# Reading the interface between a minibinder and a Streptomyces helix-turn-helix protein

The starting design was a 77-residue minibinder that laid two helices against a helix-turn-helix domain-containing protein from Streptomyces. All structures and binding outcomes here were computed by a prediction model, not measured.

Target sequence: MPQGDKRSRRPVGYVLEGTWPGAVLDDHHGARVAQEVAARLRKVVDANGWSMVEVARRTGIDRLTVTRVLAGEVWPDLLTIATLEKTLDVDLWPGREPGNPPR

Starting binder: HLSPGEREALQAEIKKPLNKMLAGVIKIMKLHEKIVDLLERLHGRENPAVKKFARKGDDASTAAISTIADALRAADQ

Predicted structure:
Amino acid sequence: MPQGDKRSRRPVGYVLEGTWPGAVLDDHHGARVAQEVAARLRKVVDANGWSMVEVARRTGIDRLTVTRVLAGEVWPDLLTIATLEKTLDVDLWPGREPGNPPR
Amino acid sequence: HLSPGEREALQAEIKKPLNKMLAGVIKIMKLHEKIVDLLERLHGRENPAVKKFARKGDDASTAAISTIADALRAADQ
Repeated sequence: MPQGDKRSRRPVGYVLEGTWPGAVLDDHHGARVAQEVAARLRKVVDANGWSMVEVARRTGIDRLTVTRVLAGEVWPDLLTIATLEKTLDVDLWPGREPGNPPR
Repeated sequence: HLSPGEREALQAEIKKPLNKMLAGVIKIMKLHEKIVDLLERLHGRENPAVKKFARKGDDASTAAISTIADALRAADQ
């Protein structure tokens, strides 16, 4: 199965069991990266008690986009990830091995 | 059952109201944002009731977006 089949699945569509983003996923590297980005973003948002309104205010990223990234309903693009990392002062991209927690 | 052409036409007909629903959710999200901003000015950003209102709107929006996305995927099956 080719990676990045955008027409058929979104990241959350790879869930086999459990609830996104903590779910067990099918074997798809891109989906696992998206899952880790969403999980790290959720963690920093929860740690700071921010609503999505506050996240959008701090990052300049449209609230709908942030909501979809967290929900696994969109493949986060490079610009979105880079902007979130810079504005929230957090590492969201897991590198080659998704599942390495940010420090 | 349905021919390929009939299937495609019905899929398009289902997607139209779903996309209208999504547009409505986006409008509600913008209004919610304005209300949160106003409530924060009235009571302060750290006010627990304001934070709760903001969070409930976040949860409702997420649920609505996920529901519409699921329905759009079902329409494509």

On the binder's first helix, Ile26, Met29 and His32 covered target Arg63 and Leu64, Glu33 and Val36 rested on target Val53, and Asp37 and Glu40 paired with target Arg57. On the second, Asp58 hydrogen-bonded to the backbone of target Met52 and formed a salt bridge with target Arg63, while Asp70 and Arg73 faced target Glu73.

Each candidate was made from the parent sequence, meaning the best design up to that point. Residues belong to the binder unless marked as the target's.

## The helix faces around target Arg63 and Leu64

The Met29His, His32Gln and Arg73Tyr candidate was predicted to be a weaker binder than the parent sequence. The edits replaced two residues lying on target Arg63 and removed the charge that paired with target Glu73. No reliable pose emerged to show which mattered.

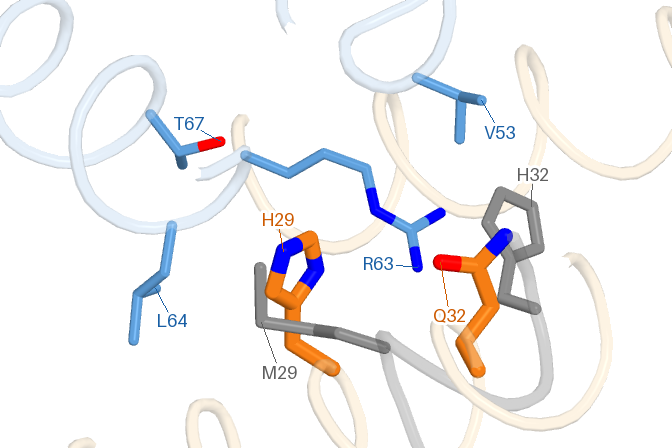
Met29His and His32Gln near target Arg63 and Leu64, with old side chains gray, new ones orange and target residues blue. Only one of the repeated predictions is pictured each time, with dashes for its possible hydrogen bonds; the discussion ignores those that don't recur across predictions.

The model estimated that Arg55Pro with Ile65Val diminished binding. Arg55 had no steady partner, and Ile65 only grazed target Leu64, Thr67 and Arg68. Proline may have disrupted the second helix, but the complex was too uncertain to tell.

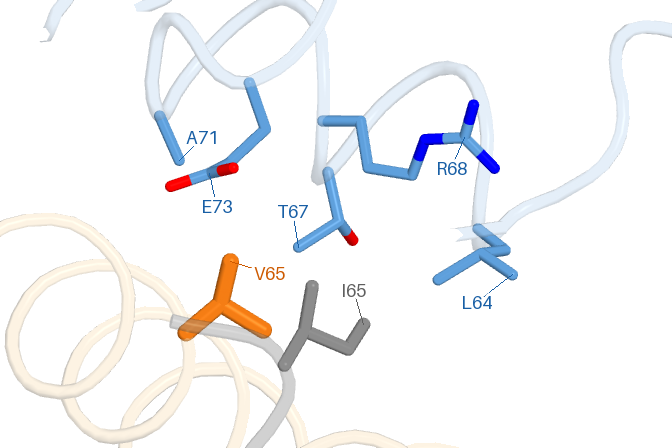
Ile65Val near target Leu64, Thr67 and Arg68.

For the binder carrying Leu22Lys and Thr62Ser, predicted association was disfavored. Leu22 had brushed target Arg68, where a lysine could be repelled, and Thr62 had lightly touched target Thr67 and Ala71. The candidate could not be placed with confidence.

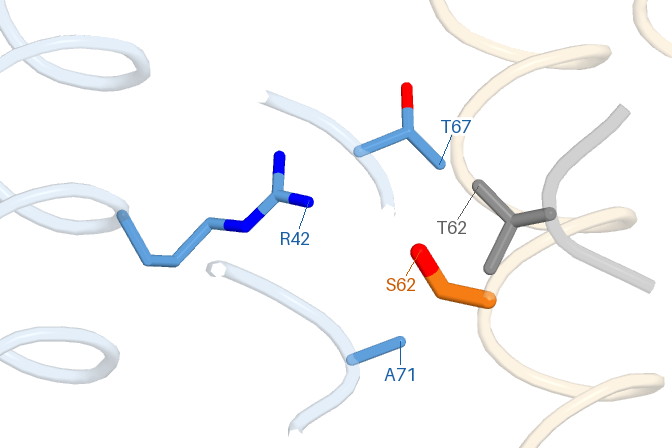
Thr62Ser near target Thr67 and Ala71.

Met29Ala alone gave a weaker predicted binder. Methionine had lain across target Arg63 and Leu64, and alanine probably could not fill that space, though there was no dependable pose to check.

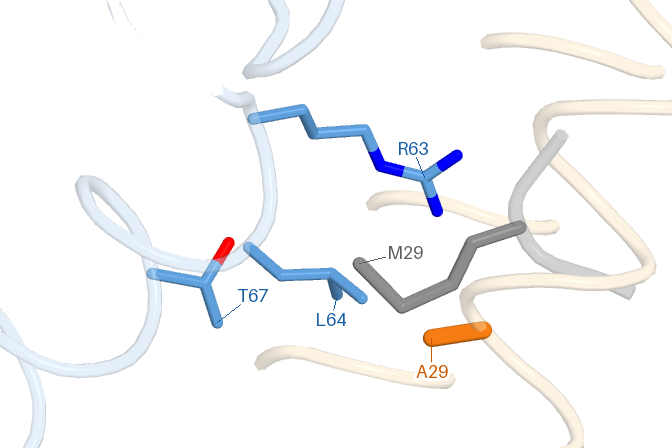
Met29Ala near target Arg63, Leu64 and Thr67.

## The charged flanks and the second helix

By the model's estimate, Asp37Ile with Asp70Lys boosted binding, and both edits were carried forward. Position 37 traded its salt bridge to target Arg57 for glancing contact with that residue and target Val53, and loop residue Arg45 lost its bridge to target Glu54. Lys70 found no steady partner, but an acid beside target Glu73 was gone, and Ala69 now rested on that glutamate. Relief of repulsion is a plausible reason, although neither edit was tested alone.

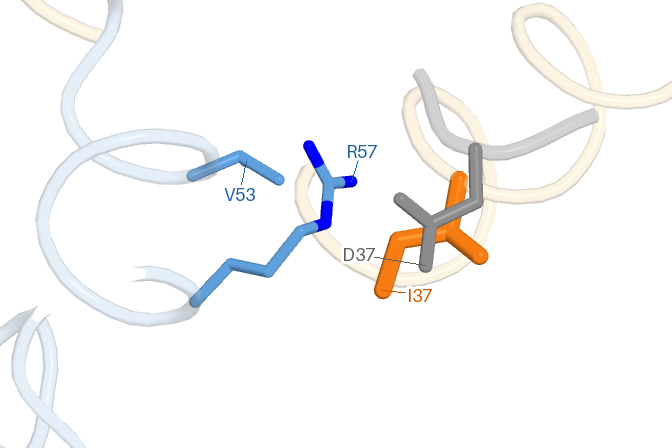
Asp37Ile near target Val53 and Arg57.

With Ile37Tyr, Thr62Trp and Ala69Asp, computed association was strongly disfavored. No trustworthy pose was found. Aspartate at 69 would put an acid back beside target Glu73, and the two aromatics may have crowded spots where smaller residues had just reached the target.

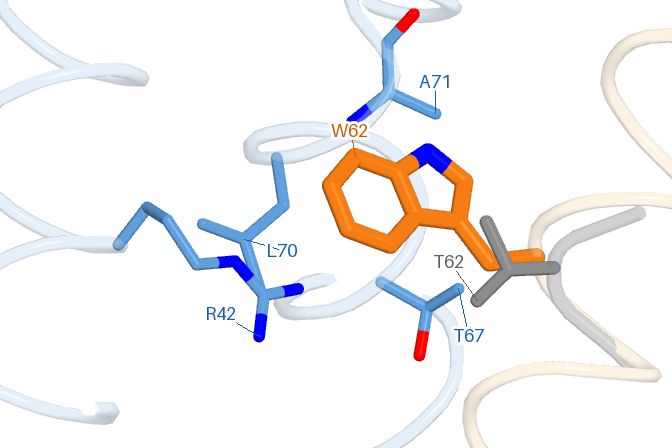
Thr62Trp near target Thr67, Leu70 and Ala71.

The Ile26Asn, Asp58Tyr and Thr62Tyr candidate was predicted to be a far weaker binder. It gave up the hydrophobic side chain on target Leu64 and the carboxylate linking target Met52 and Arg63, while adding bulk near target Thr67. Any of these could have hurt, and its placement was unresolved.

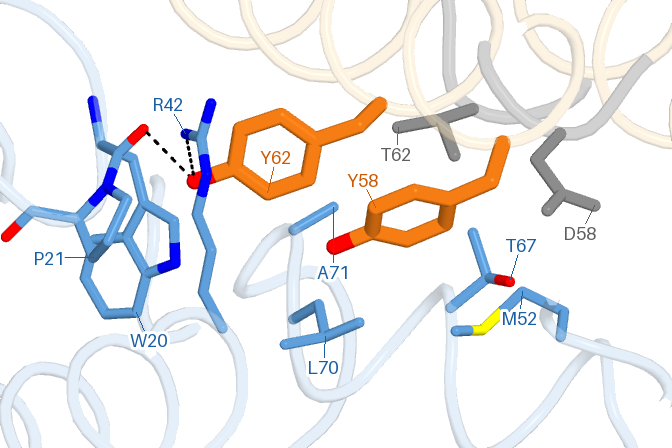
Asp58Tyr and Thr62Tyr near target Met52, Thr67 and Leu70.

The model estimated that Arg73Ser greatly boosted binding, so it joined the parent sequence. The salt bridge to target Glu73 gave way to a hydrogen bond with the backbone of target Arg10. Elsewhere, Met29 reached target Thr67, Thr62 met target Leu70, and Glu33 shifted from target Val53 to target Arg63. Such distant changes suggest that the binder reseated once the arginine's pairing was released.

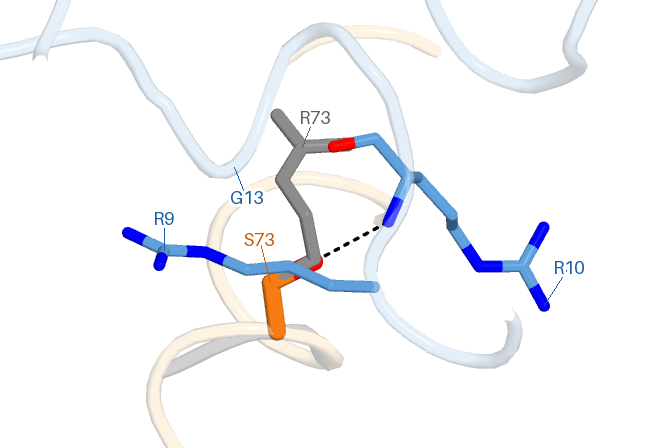
Arg73Ser near target Arg9, Arg10 and Gly13, with the old binder laid onto the new pose.

For the binder carrying Arg45Gln, Ser73Gln and Gln77Trp, modelled association was less favorable than for the new parent sequence. Gln73 lay against target Arg9 and Gly13 but lacked serine's backbone hydrogen bond. Position 45 loosened its contact with target Arg57, and position 77, which had skimmed target Arg9, held nothing steadily. The new packing apparently did not cover the losses.

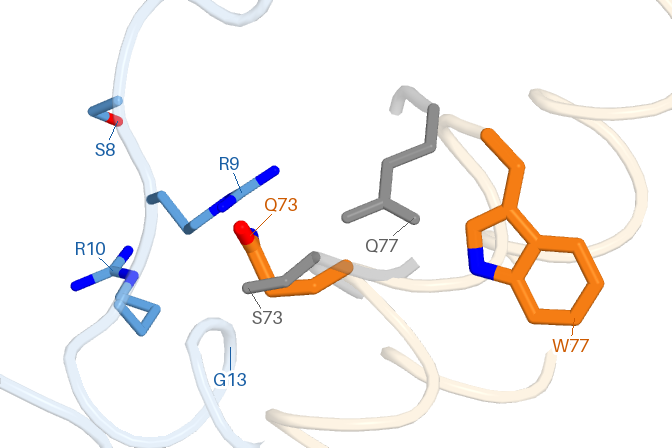
Ser73Gln and Gln77Trp near target Arg9, Arg10 and Gly13.

## The central patch and the target's N-terminal segment

The Ile26Met, Met29Gln and Lys30Glu candidate came out as a weaker predicted binder. Met26 added contact with target Arg68, Gln29 hydrogen-bonded to target Thr67, and position 30 stayed peripheral. However, target Arg63 lost both its hydrogen bond from the backbone at 29 and its salt bridge with Asp58, which may have outweighed those gains.

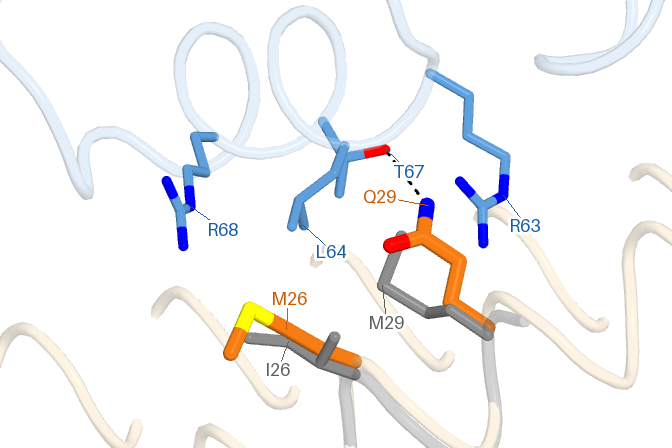
Met29Gln and Ile26Met near target Arg63, Leu64, Thr67 and Arg68.

According to the model, Lys30Arg with Ser66Ala left binding about the same, and neither was kept. Arg30 gained a salt bridge with target Asp62, while Ala66 stayed against target Ala71 without serine's hydrogen bond to its backbone. The effects may have cancelled, or both may have been small.

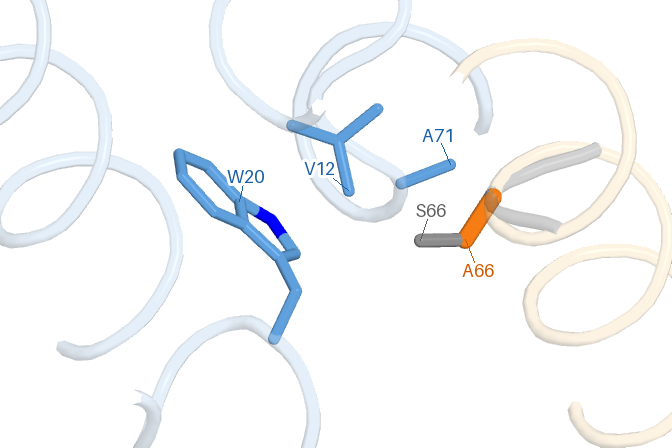
Ser66Ala near target Val12, Trp20 and Ala71.

With Asp58Glu, predicted association was disfavored. Glutamate kept the hydrogen bond to the backbone of target Met52 but lost the salt bridge to target Arg63, and Met29 no longer packed against that arginine. Since the charge was unchanged, the extra methylene probably spoiled the geometry needed to hold both partners.

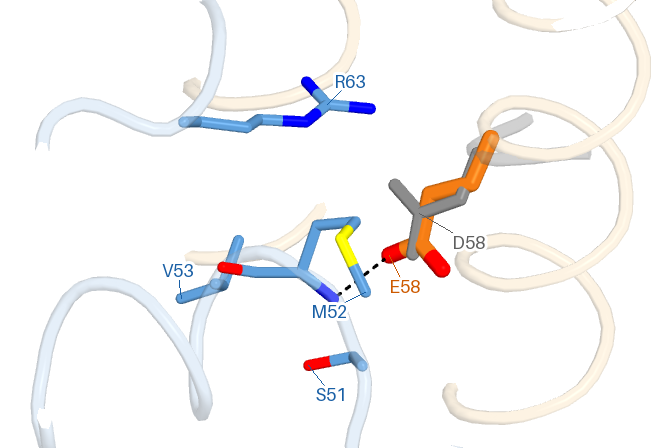
Asp58Glu near target Ser51, Met52 and Arg63.

The Met29Gln, Glu33Asp and Thr62Ile candidate was computed to be neither stronger nor weaker, so the parent sequence stayed. Asp33 formed a salt bridge with target Arg63 and, along with Ile37, packed against target Val53. Ile62 covered target Leu70 and Ala71 as threonine had. Gln29 let go of target Arg63 and only grazed target Leu64 and Thr67, perhaps offsetting the gains.

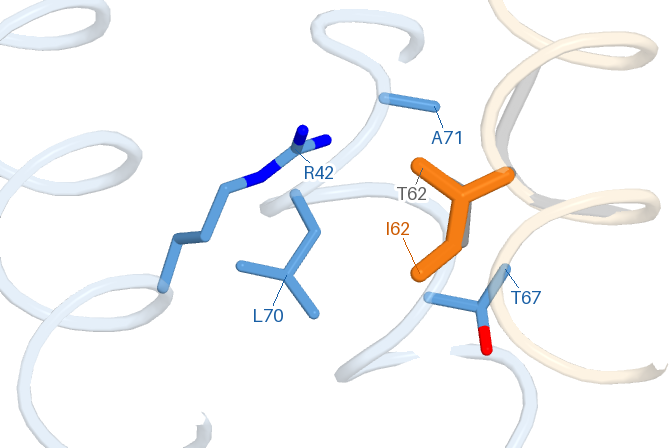
Thr62Ile near target Thr67, Leu70 and Ala71.

The model estimated that Glu33Asp, Ser61Ile and Ser73Trp together boosted binding, and all three were carried forward. Asp33 again bridged to target Arg63 and joined Ile37 on target Val53, while Arg45 regained target Glu54. Trp73 exchanged serine's hydrogen bond for packing on target Arg9 and Gly13, where glycine's lack of a side chain may leave room for a broad ring. Ile61 only brushed target Arg63 and Thr67, and Met29 lost its backbone hydrogen bond and its contact with target Thr67. No single edit could be given the credit.

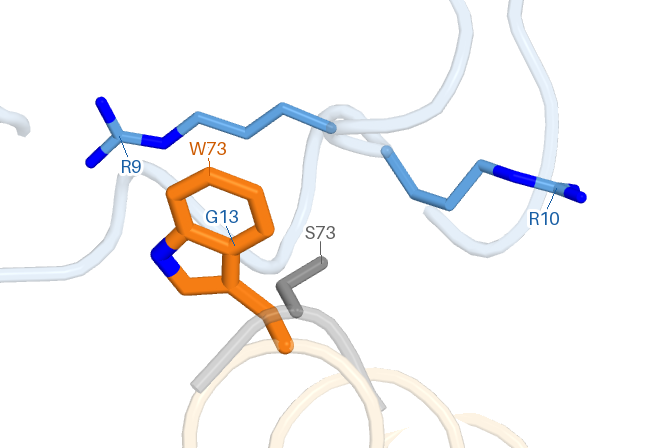
Ser73Trp near target Arg9, Arg10 and Gly13.

For the binder carrying Met29Ala, Asp33Val and Trp73Gln, predicted association was heavily disfavored relative to this parent sequence. Ala29 made a backbone hydrogen bond to target Arg63 but lost methionine's packing, Val33 could not form a salt bridge, and Gln73 touched target Gly13 without covering target Arg9. Thinning several contacts at once likely explained the size of the drop.

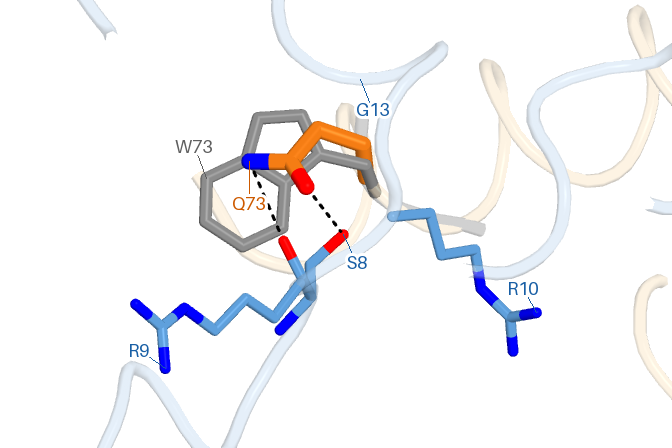
Trp73Gln near target Arg9 and Gly13.

## Between target Trp50 and Arg63

Ala54Leu produced a weaker predicted binder. Alanine had scarcely reached target Ser51, and leucine made no lasting contact, while neighboring Arg55 stopped packing against target Trp50. The cost may have been indirect, but the contacts explained little.

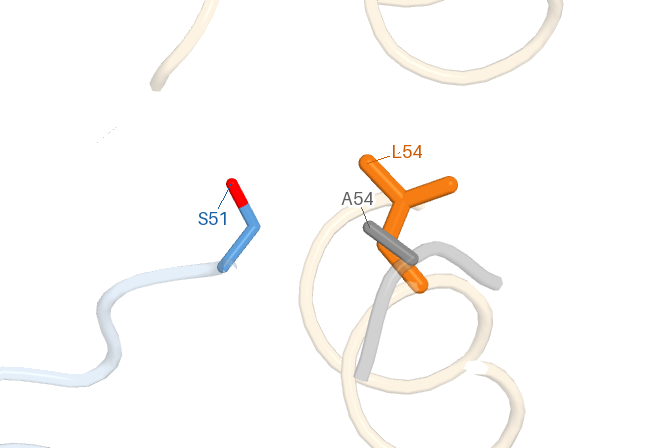
Ala54Leu near target Ser51.

By the model's estimate, Asp58Gln sharply diminished binding. Glutamine hydrogen-bonded to target Arg63 and Thr67 but lost the salt bridge and the bond to the backbone of target Met52. Contacts shifted elsewhere too: Asp59 paired with target Arg42, and Glu40 parted from target Arg57. Taken with Asp58Glu, this suggested that both charge and length mattered here.

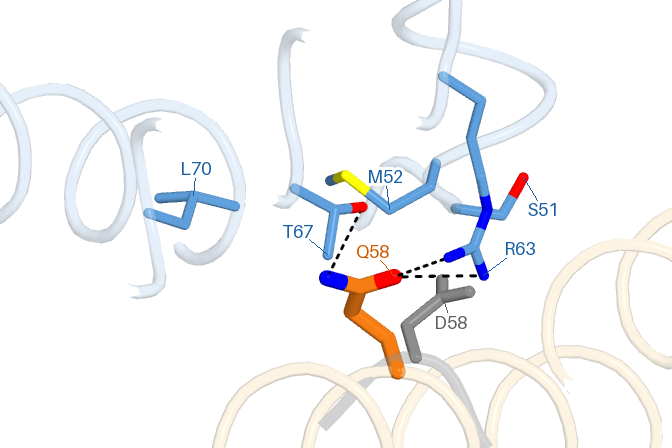
Asp58Gln near target Met52, Arg63 and Thr67.

With Met29Tyr, computed association was disfavored. Tyrosine kept the packing on target Arg63 and Leu64 and added hydrogen bonds to target Thr67 and, through its backbone, target Arg63. Yet Asp58 lost its salt bridge and Ile37 left target Val53, so the ring seemed to gain contacts at other residues' expense.

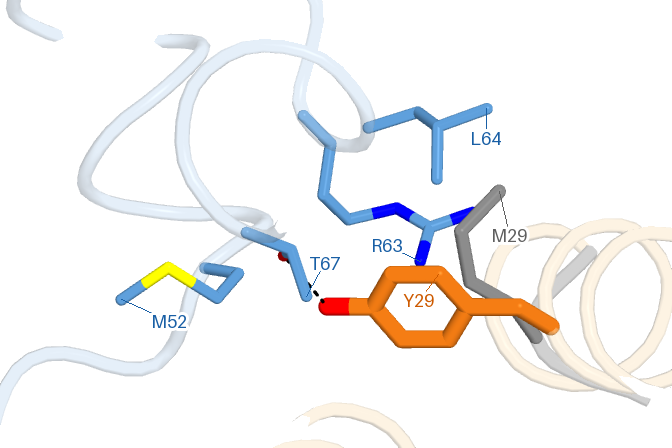
Met29Tyr near target Arg63, Leu64 and Thr67.

The Asp33Phe candidate was predicted to bind more weakly than the parent sequence. Phenylalanine spread over target Met52, Val53, Arg63 and Leu64, but the arginine lost its salt bridges from both 33 and 58, and Ile26 came off target Leu64. Added hydrophobic surface was apparently a poor substitute for charge pairing.

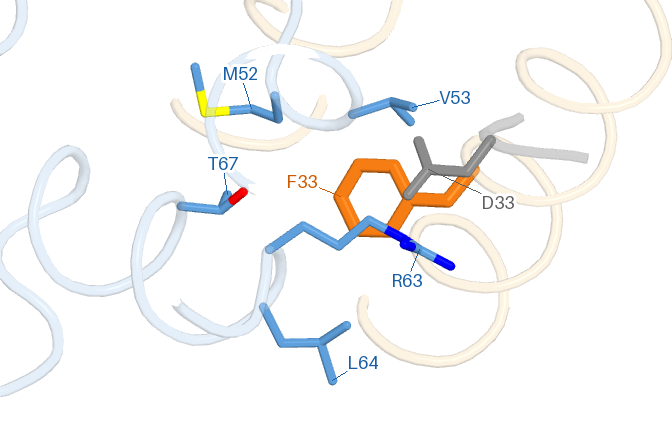
Asp33Phe near target Met52, Val53, Arg63 and Leu64.

## The interface as a whole

The best design in the series carried Glu33Asp, Asp37Ile, Ser61Ile, Asp70Lys and Arg73Trp. It was predicted to bind far better than the start, and its interface was modelled with confidence.

Final binder: HLSPGEREALQAEIKKPLNKMLAGVIKIMKLHDKIVILLERLHGRENPAVKKFARKGDDAITAAISTIAKALWAADQ

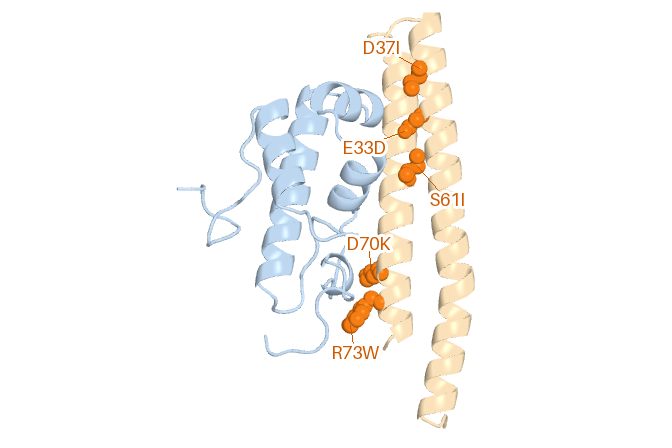
The final complex, with the target pale blue, the binder pale orange and side chains that differ from the start as orange spheres.

The predictions favored a binder organized around target Arg63, with short acids at 58 and 33. Asp58 had the firmest support, since every modelled pose that lost its salt bridge fared worse; Asp33 arrived only alongside other edits. Flexible, hydrophobic Met29 was preferred to alanine or tyrosine, and Ile26, Val36 and Ile37 supplied nonpolar packing on target Leu64 and Val53.

Along the second helix, the favored design used Arg55 to pair with target Asp46 and reach target Trp50, and modest side chains at 62, 65, 66 and 69 to cover target Leu70, Ala71 and Glu73. Lys70 lay on target Val12 and Val15. At 73, serine was much preferred to arginine, and tryptophan belonged to the best combination.

The predictions argued against lengthening or neutralizing Asp58 and against adding bulk at 29, 33 or 54. Less certainly, because the edits came in groups, they disfavored aromatics at 62, proline in the second helix and acids facing target Glu73. Extra contacts did not pay when they cost target Arg63 its pairing with Asp58.